User: The target is a bacterial MmgE/PrpD family protein, possibly just one domain of it, and the binder is a nanobody.

Target sequence: MAYELELLEAKIPEPFNGSLKLGINHSGKQAATLDLTWTKENFTAQFNGFGPGMPEPAHPTHFIKAAIDAINTNKQSPNESVENVFARLSPSFEI

Starting nanobody: QWQLVESGGGLVQAGGSLRLSCTASGRDLSILETGWYRQTAGNEREWVAYISFLGSTEYADSVKGRFTISRDNAKNTVYLQMNSLKPEDTAVYYCAARALTFGGSVPGGPPRSWGQGTPVTVSS

Folding the sequences together gives this model.
Amino acid sequence: MAYELELLEAKIPEPFNGSLKLGINHSGKQAATLDLTWTKENFTAQFNGFGPGMPEPAHPTHFIKAAIDAINTNKQSPNESVENVFARLSPSFEI
Amino acid sequence: QWQLVESGGGLVQAGGSLRLSCTASGRDLSILETGWYRQTAGNEREWVAYISFLGSTEYADSVKGRFTISRDNAKNTVYLQMNSLKPEDTAVYYCAARALTFGGSVPGGPPRSWGQGTPVTVSS
Repeated sequence: MAYELELLEAKIPEPFNGSLKLGINHSGKQAATLDLTWTKENFTAQFNGFGPGMPEPAHPTHFIKAAIDAINTNKQSPNESVENVFARLSPSFEI
Repeated sequence: QWQLVESGGGLVQAGGSLRLSCTASGRDLSILETGWYRQTAGNEREWVAYISFLGSTEYADSVKGRFTISRDNAKNTVYLQMNSLKPEDTAVYYCAARALTFGGSVPGGPPRSWGQGTPVTVSS
């Protein structure tokens, strides 16, 4: 199943402290969201909006890895901001 | 369940270089927060370098311009390239990482996992 990411919100004042809200789209329709929040002490991921039309991933860790890899592989330099990546394209991946 | 293993430490003369490696088994470093720390006898662990899951890096002031953290996702390994080493860099170097935590609507995070450490000695 192929997914495209949409940037809904990014708040990254420093590398070890931030939040990222991603839309997870399939066939041009946002089916779910992935919320990432991190500090020096905590790193969490939260999925919302999966249901009968788009079942929750059987392997959430693999899904999150694929989404993150899709962002990072589209960077033109290691420190390019997430906002700049999404300004150029919608990162996509298959699970 | 999962482990971090440091390697690459040793004895080097001042001005020299070493590259430390931190390889994970059981978890994927590409979705982990990973950092390097160091400790001298009788002192607390000191943060050295950090790489985020988004590839952003940060360094302690004492190592900026001399040390570089990087990640090789294919090898599940994080590196610390240490150049222009000084006797003050003598320490046991540890890598540390923590996994993502999943929840429906409730956030949480596991504690940081540490490797066993790799000793670095810089002689004058």

What does the site look like?

Reply: It combines a helical stretch, from target P60 to N72, with strands carrying W38 and F43 to Q46, and loops around P15, E41 and P78. Both chains are numbered sequentially, without an antibody numbering scheme. However plausible, all structures and binding effects here are computed predictions, not measurements.

User: How does the substitution S105->R in CDR3 fare?

Reply: The starting nanobody cannot be placed reliably on the target, so its serine's contacts are unknown. Predicted binding is about the same, and the start remains the running best. The arginine finds no consistent partner on the target, which may be why it matters little.

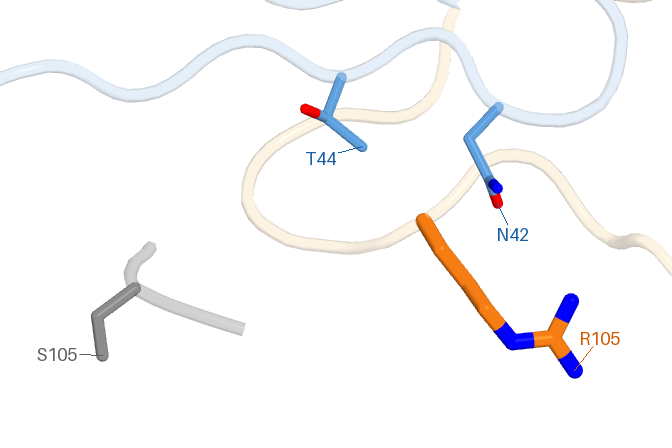
S105->R near target N42 and T44, with the old binder overlaid on the new pose, the old side chain gray, the new one orange and target residues blue. Only one of the repeated predictions is pictured each time, with dashes for its possible hydrogen bonds; the discussion ignores those that don't recur across predictions.

User: What about F53->D in CDR2, with G103->V and G104->V in CDR3?

Reply: The original contacts are again unknown. This candidate is predicted to bind worse and is dropped. Its placement is also uncertain, and no single substitution can be blamed.

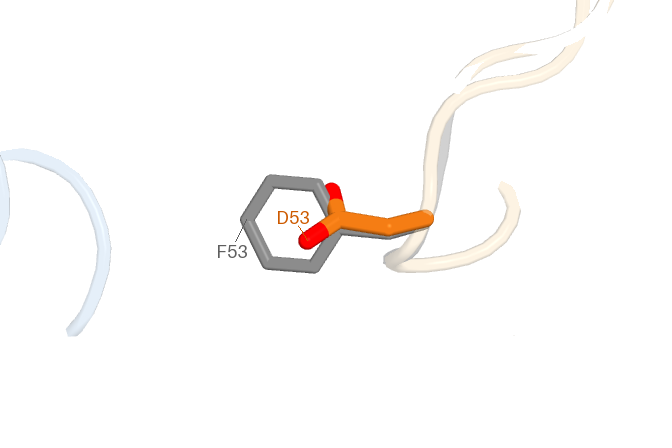
F53->D, with the old binder overlaid on the new pose and no target residue close enough to draw.

User: And E58->L in CDR2?

Reply: The glutamate has no established partners yet. Trading its charge for a hydrophobic side chain leaves predicted binding essentially unchanged, so the start stays. The pose is still unresolved.

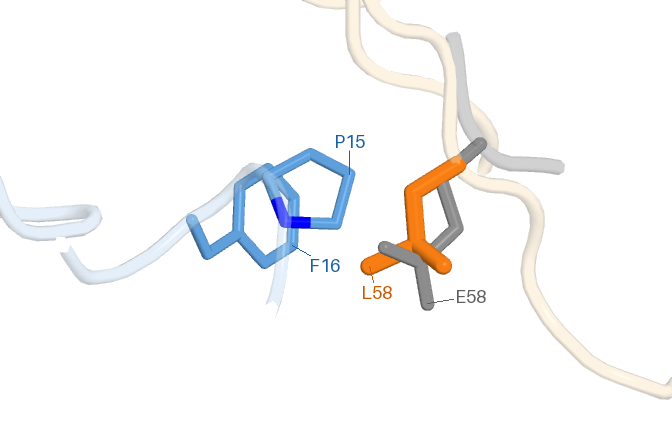
E58->L beside target P15 and F16.

User: What does Y50->F do?

Reply: It removes the hydroxyl from a CDR2 tyrosine whose contacts are uncertain. The candidate is predicted to bind about as well and is not kept. Without a dependable pose, this says little about the hydroxyl's role.

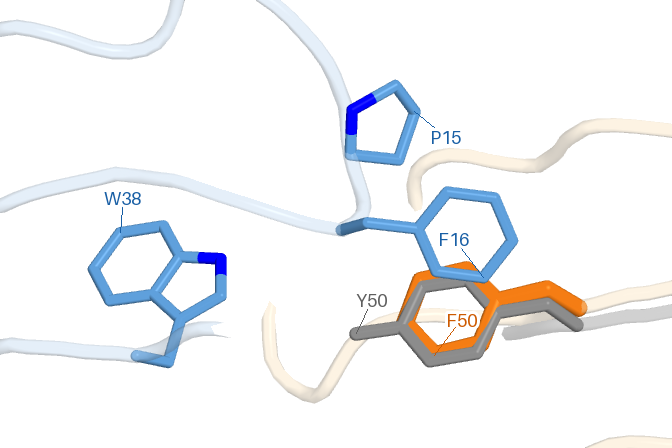
Y50->F with target P15, F16 and W38.

User: How about R98->D in CDR3?

Reply: This reverses the charge of a residue whose partners cannot yet be assigned. Predicted binding is weaker, so arginine stays. No reliable structure is available to explain the loss.

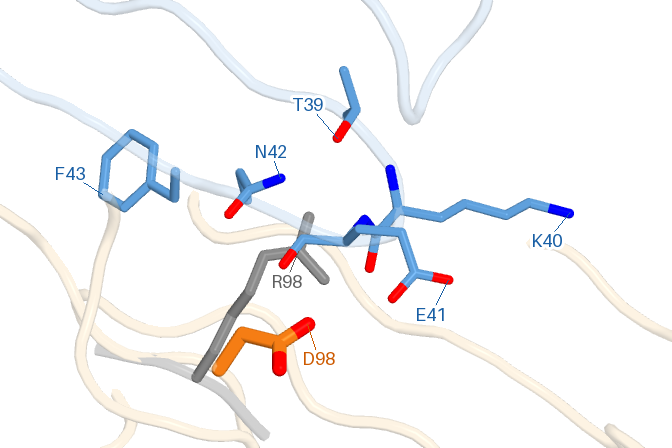
R98->D alongside target T39 through F43.

User: What happens with E33->N in CDR1?

Reply: This glutamate's contacts are likewise unknown. Predicted binding is stronger, and the candidate becomes the running best. The nanobody now has a defined pose, with N33 lightly brushing target W38 and F43. A shorter, neutral side chain probably sits more comfortably beside those aromatic rings than a carboxylate, which is costly to shield from water.

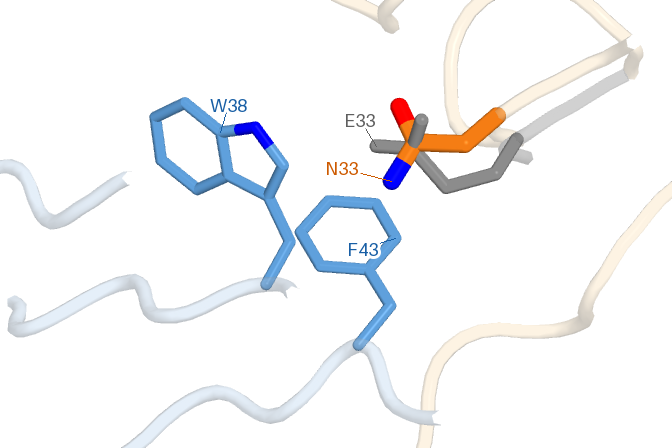
E33->N next to target W38 and F43.

User: Suppose S30->D, L100->D and G104->A are added together?

Reply: In the running best, binder S30 grazes target K65, I68 and D69, while binder G104 skims target T44 to Q46. Binder L100 rests against target F43, T44, A45 and I64. The combination is predicted to bind worse and is discarded. Its pose becomes uncertain. Putting a charge into the leucine's largely hydrophobic surroundings is a plausible cause, though the substitutions are not separated.

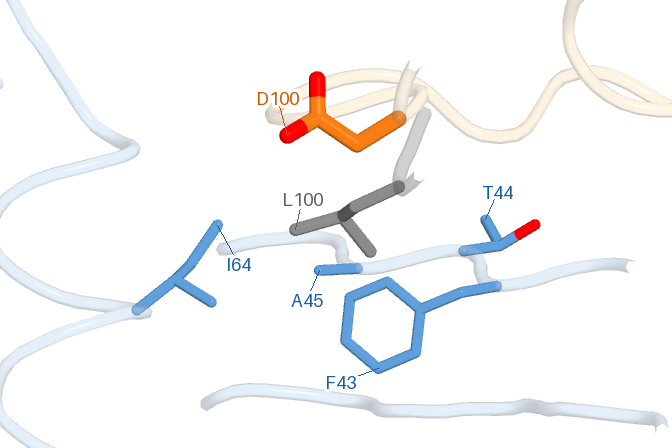
L100->D among target F43, T44, A45 and I64.

User: What about L54->W in CDR2?

Reply: The leucine nestles against target W38 and V82, and its backbone hydrogen-bonds to target K75. With tryptophan, predicted binding is much weaker, so leucine is retained. The candidate has no dependable placement, possibly because the bulky indole cannot fit the leucine's space.

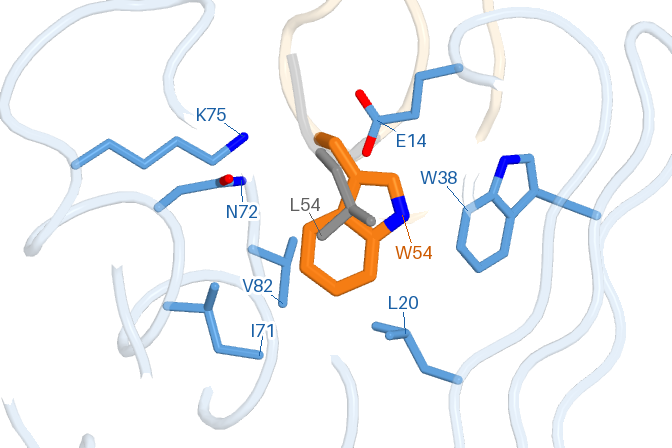
L54->W with surrounding target residues, including W38, K75 and V82.

User: And I31->L in CDR1?

Reply: The isoleucine lies against K65 and I68 on the target helix. This candidate is predicted to bind far better and takes over as the running best. Leucine keeps the contact with target K65. Elsewhere, binder S30 gains a hydrogen bond to target D69 and binder F102 meets target Q46, although binder G103 loses its backbone bond to target A45. Moving the side-chain branch away from the backbone may let CDR1 settle better along the helix.

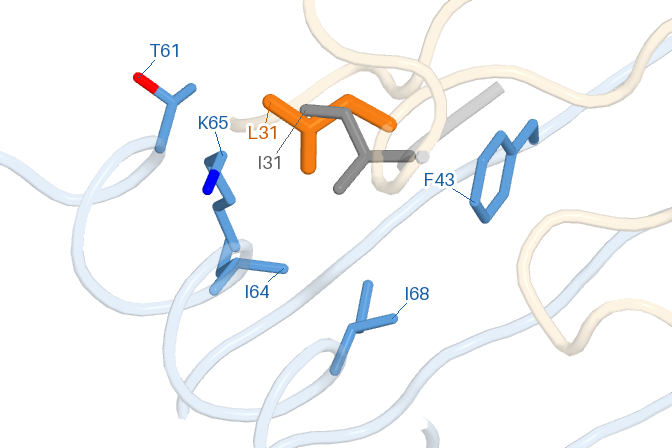
I31->L with target F43, T61, I64, K65 and I68.

User: How does F102->H in CDR3 compare?

Reply: The phenylalanine spans target A45, Q46, F47, P60 and I64. Predicted binding is far weaker with histidine, which is not carried forward. It holds on to only target P60 and I64, and its more polar ring probably suits this hydrophobic patch poorly.

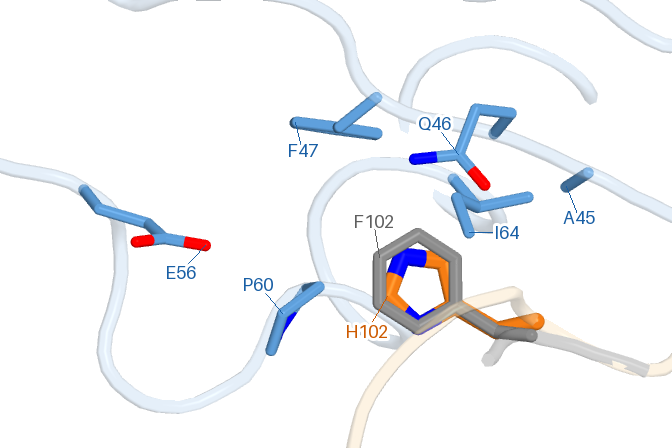
F102->H near target A45, Q46, F47, P60 and I64.

User: What comes of combining G55->Y, F102->I and P110->T?

Reply: Binder G55, in CDR2, only skirts target K75, P78 and N79. In CDR3, F102 covers the patch just described, and P110 has no lasting contact. Together the substitutions give stronger predicted binding, and all three enter the running best.

Binder Y55 lies against target N72 and P78, and binder I102 against target P60, T61 and I64. Binder T110 contacts target N42 and F43, pairs its backbone with that of target E41, and hydrogen-bonds to the backbone of target F43. Binder Y50 gains a bond to the backbone of target P15, binder R98 reaches target N42, and binder G103 regains its bond to target A45, while binder T101 loses a bond to the backbone of target F43. The added packing and hydrogen bonds may explain the gain, but no substitution can be credited alone.

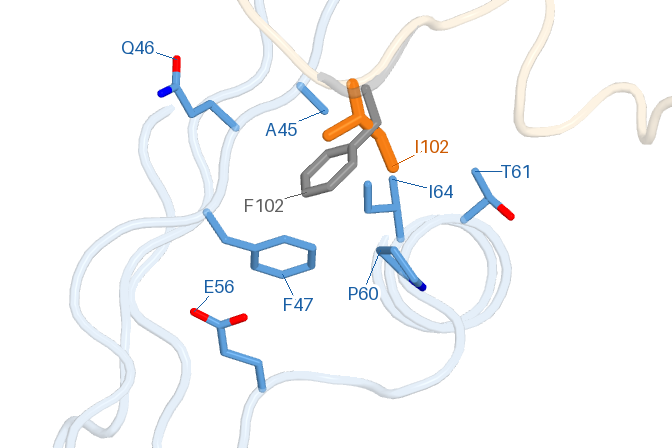
F102->I with nearby target residues, including A45, P60, T61 and I64.

User: What about G109->R in CDR3?

Reply: The glycine makes only glancing contact with target E41 and N42. The candidate is predicted to bind much worse and is set aside. Arginine merely brushes target N42. Binder L31 gains contact with target I64, but binder V106 and T110 lose contacts with target N42, and T110 also loses its bond to target F43. Glycine's small size or flexibility may be what lets this loop lie close.

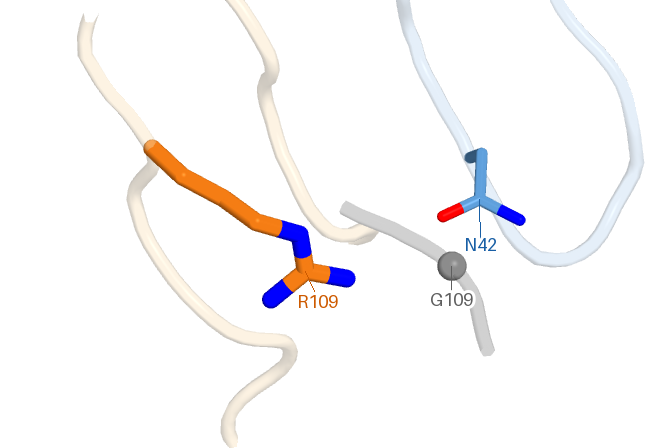
G109->R near target N42, with the old binder overlaid on the new pose.

User: And L100->S?

Reply: The leucine sits among target F43, A45 and I64, between strand and helix. Serine makes predicted binding far weaker, so leucine stays. The pose is no longer reliable. A small polar residue probably leaves this hydrophobic space unfilled, and a need for nonpolar bulk would also fit the earlier candidate containing L100->D.

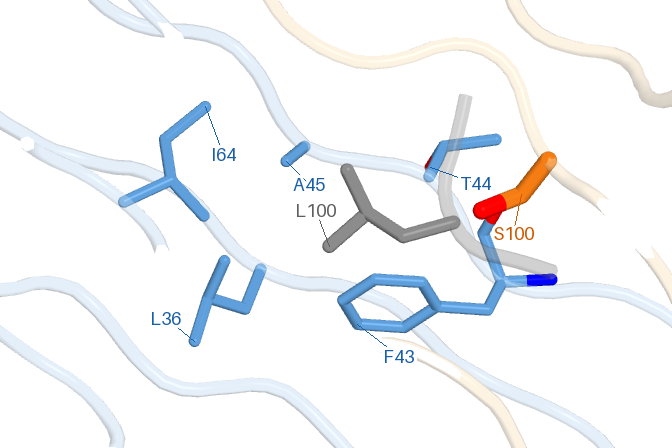
L100->S among target L36, F43, T44, A45 and I64.

User: What does R98->P do?

Reply: The arginine now runs along target K40, E41 and N42, hydrogen-bonding to the backbone of the first two. Predicted binding is weaker, and the running best stands. Proline touches target E41, N42 and F43 but makes neither bond. Contacts also rearrange elsewhere: binder W47 gains target K40, for example, while binder S30 and Y50 lose their hydrogen bonds. Losing arginine's hydrogen-bond donors likely contributes.

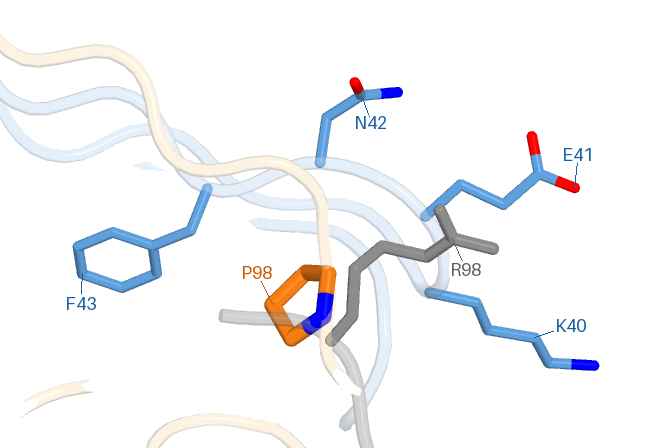
R98->P beside target K40, E41, N42 and F43.

User: How about T101->L in CDR3?

Reply: The threonine pairs with target F43 and A45 through backbone hydrogen bonds. Predicted binding hardly changes, and the running best keeps threonine. Leucine makes the same bonds, while a backbone bond to target N42 passes from binder V106 to T110, and binder R98 loses its contact there. The position seems to work mainly through its backbone.

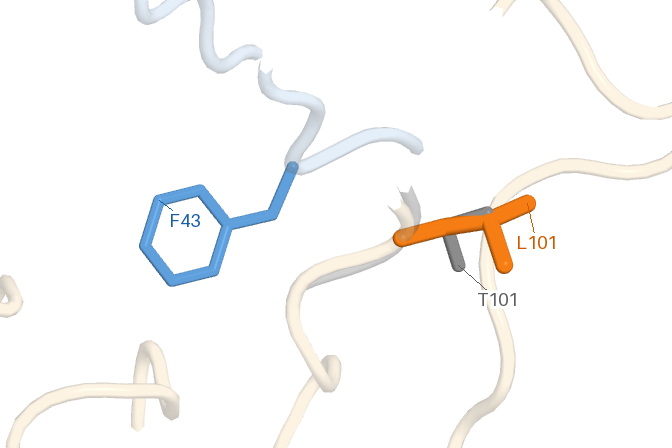
T101->L next to target F43.

User: What does R98->D do in the present running best?

Reply: It replaces the arginine that lies along target K40 to N42 and bonds to that loop's backbone. This candidate is predicted to bind far worse and is dropped. Aspartate keeps only the contact with target E41. Binder D28 gains a salt bridge to target K65, and binder S30 switches from target D69 to K65, but binder N33 and Y50 lose contacts. Like proline, aspartate has no side-chain donor for the loop's backbone, and its charge may also repel target E41.

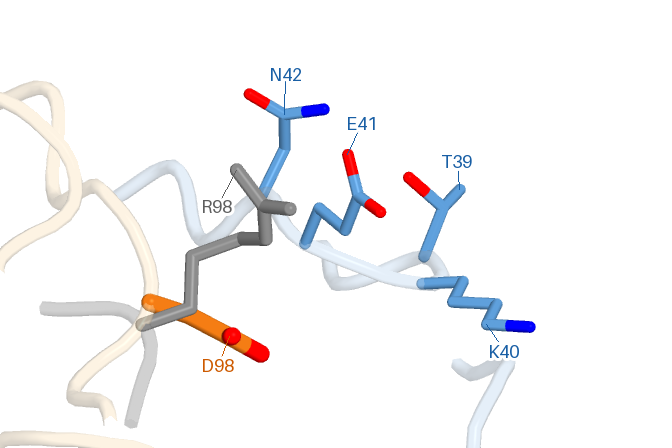
R98->D with target T39, K40, E41 and N42.

User: And Y55->R?

Reply: The tyrosine leans on target N72 and P78. With arginine, predicted binding is much weaker, so tyrosine remains. Arginine reaches target N72 but loses P78. Aromatic rings often stack well against proline, which may be what the flexible, charged side chain cannot reproduce.

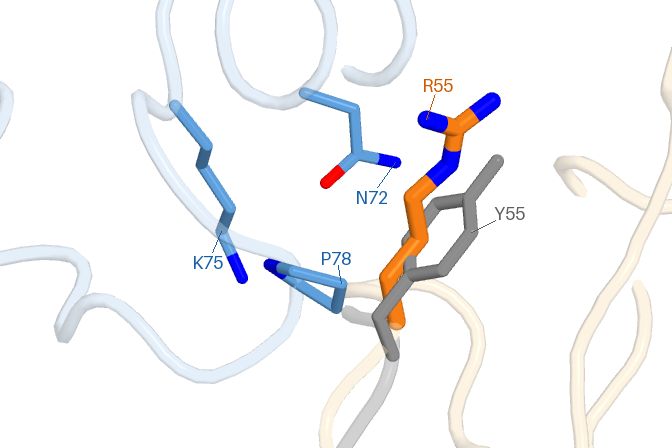
Y55->R near target N72, K75 and P78.

User: What happens with S30->F in CDR1?

Reply: The serine hydrogen-bonds to target D69. The candidate is predicted to bind worse and is not adopted. Phenylalanine lies against target K65 and I68, and the nanobody shifts. Binder L32 and I102 gain contacts, but binder D28 and L31 come away from target K65, and binder N33 from target F43. The ring apparently costs both a polar bond and the seating of CDR1.

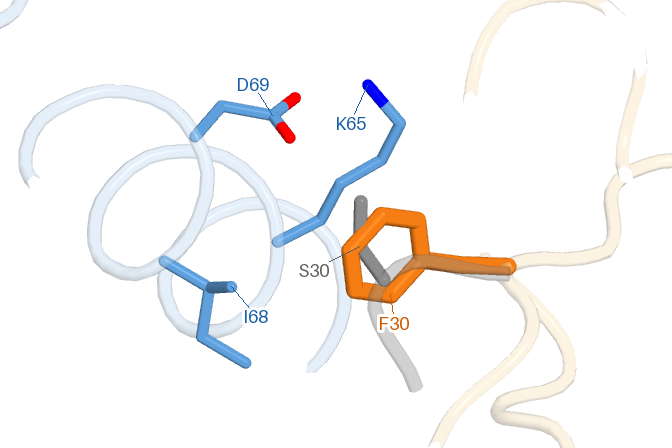
S30->F near target K65, I68 and D69, with the old binder overlaid on the new pose.

User: How does L31->F fare?

Reply: The leucine rests against target K65. Predicted binding is far weaker with phenylalanine, so leucine is kept. The ring touches target T61, I64, K65 and I68, and binder D28 gains a salt bridge to target K65, while binder R98 loses contact with target N42. These contacts do not readily explain so large a drop. Since isoleucine also touches more of the helix yet ranks below leucine, shape may matter more here than reach.

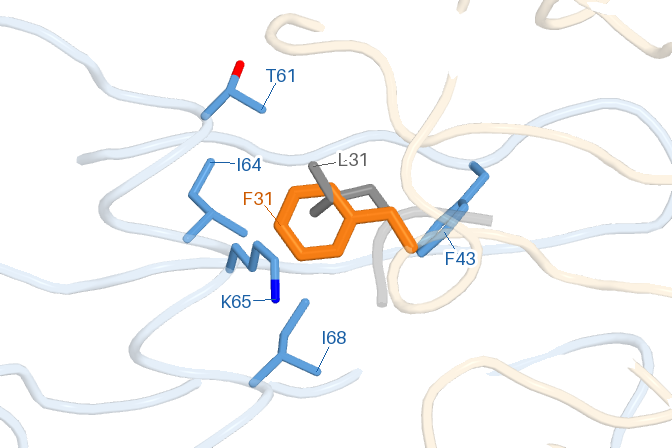
L31->F with target F43, T61, I64, K65 and I68.

User: Which candidate ranks best overall?

Reply: The one carrying I31->L, E33->N, G55->Y, F102->I and P110->T. It is predicted to bind far better than the start, with a confidently modelled interface.

Its sequence: QWQLVESGGGLVQAGGSLRLSCTASGRDLSLLNTGWYRQTAGNEREWVAYISFLYSTEYADSVKGRFTISRDNAKNTVYLQMNSLKPEDTAVYYCAARALTIGGSVPGGTPRSWGQGTPVTVSS

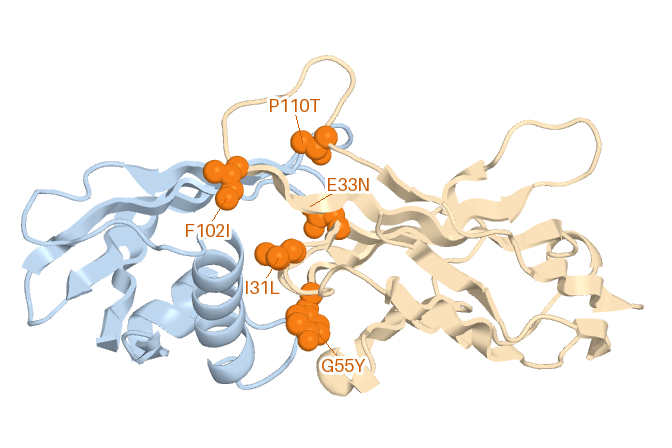
The whole final complex, with the target pale blue, the binder pale orange and side chains that differ from the start as orange spheres.

User: What does this target want from a binder?

Reply: The predictions favor a hydrophobic center of well-fitted side chains. Binder L100 bridges target F43, A45 and I64, and a nonpolar residue at binder position 102 covers target P60 and I64. Binder F53 and L54 gather around target W38, with neutral N33 nearby against target F43. Aromatic residues meet the target's loops: binder Y55 at target P78, and binder W47 and Y50 around target P15 and F16.

They also favor hydrogen bonds to the target's backbone from K40 to A45. These come from binder R98 and T110 and from the backbones of binder positions 101 and 103, with threonine or leucine tolerated at 101. Along the helix, the preferred arrangement has binder S30 bonding to target D69 and binder L31 against target K65.

For predicted binding, the things to avoid in the binder are acidic residues at 33 and 98, proline at 98, polar replacements at 100 and 102, bulky aromatics at 30, 31 and 54, and arginine in place of Y55 or G109.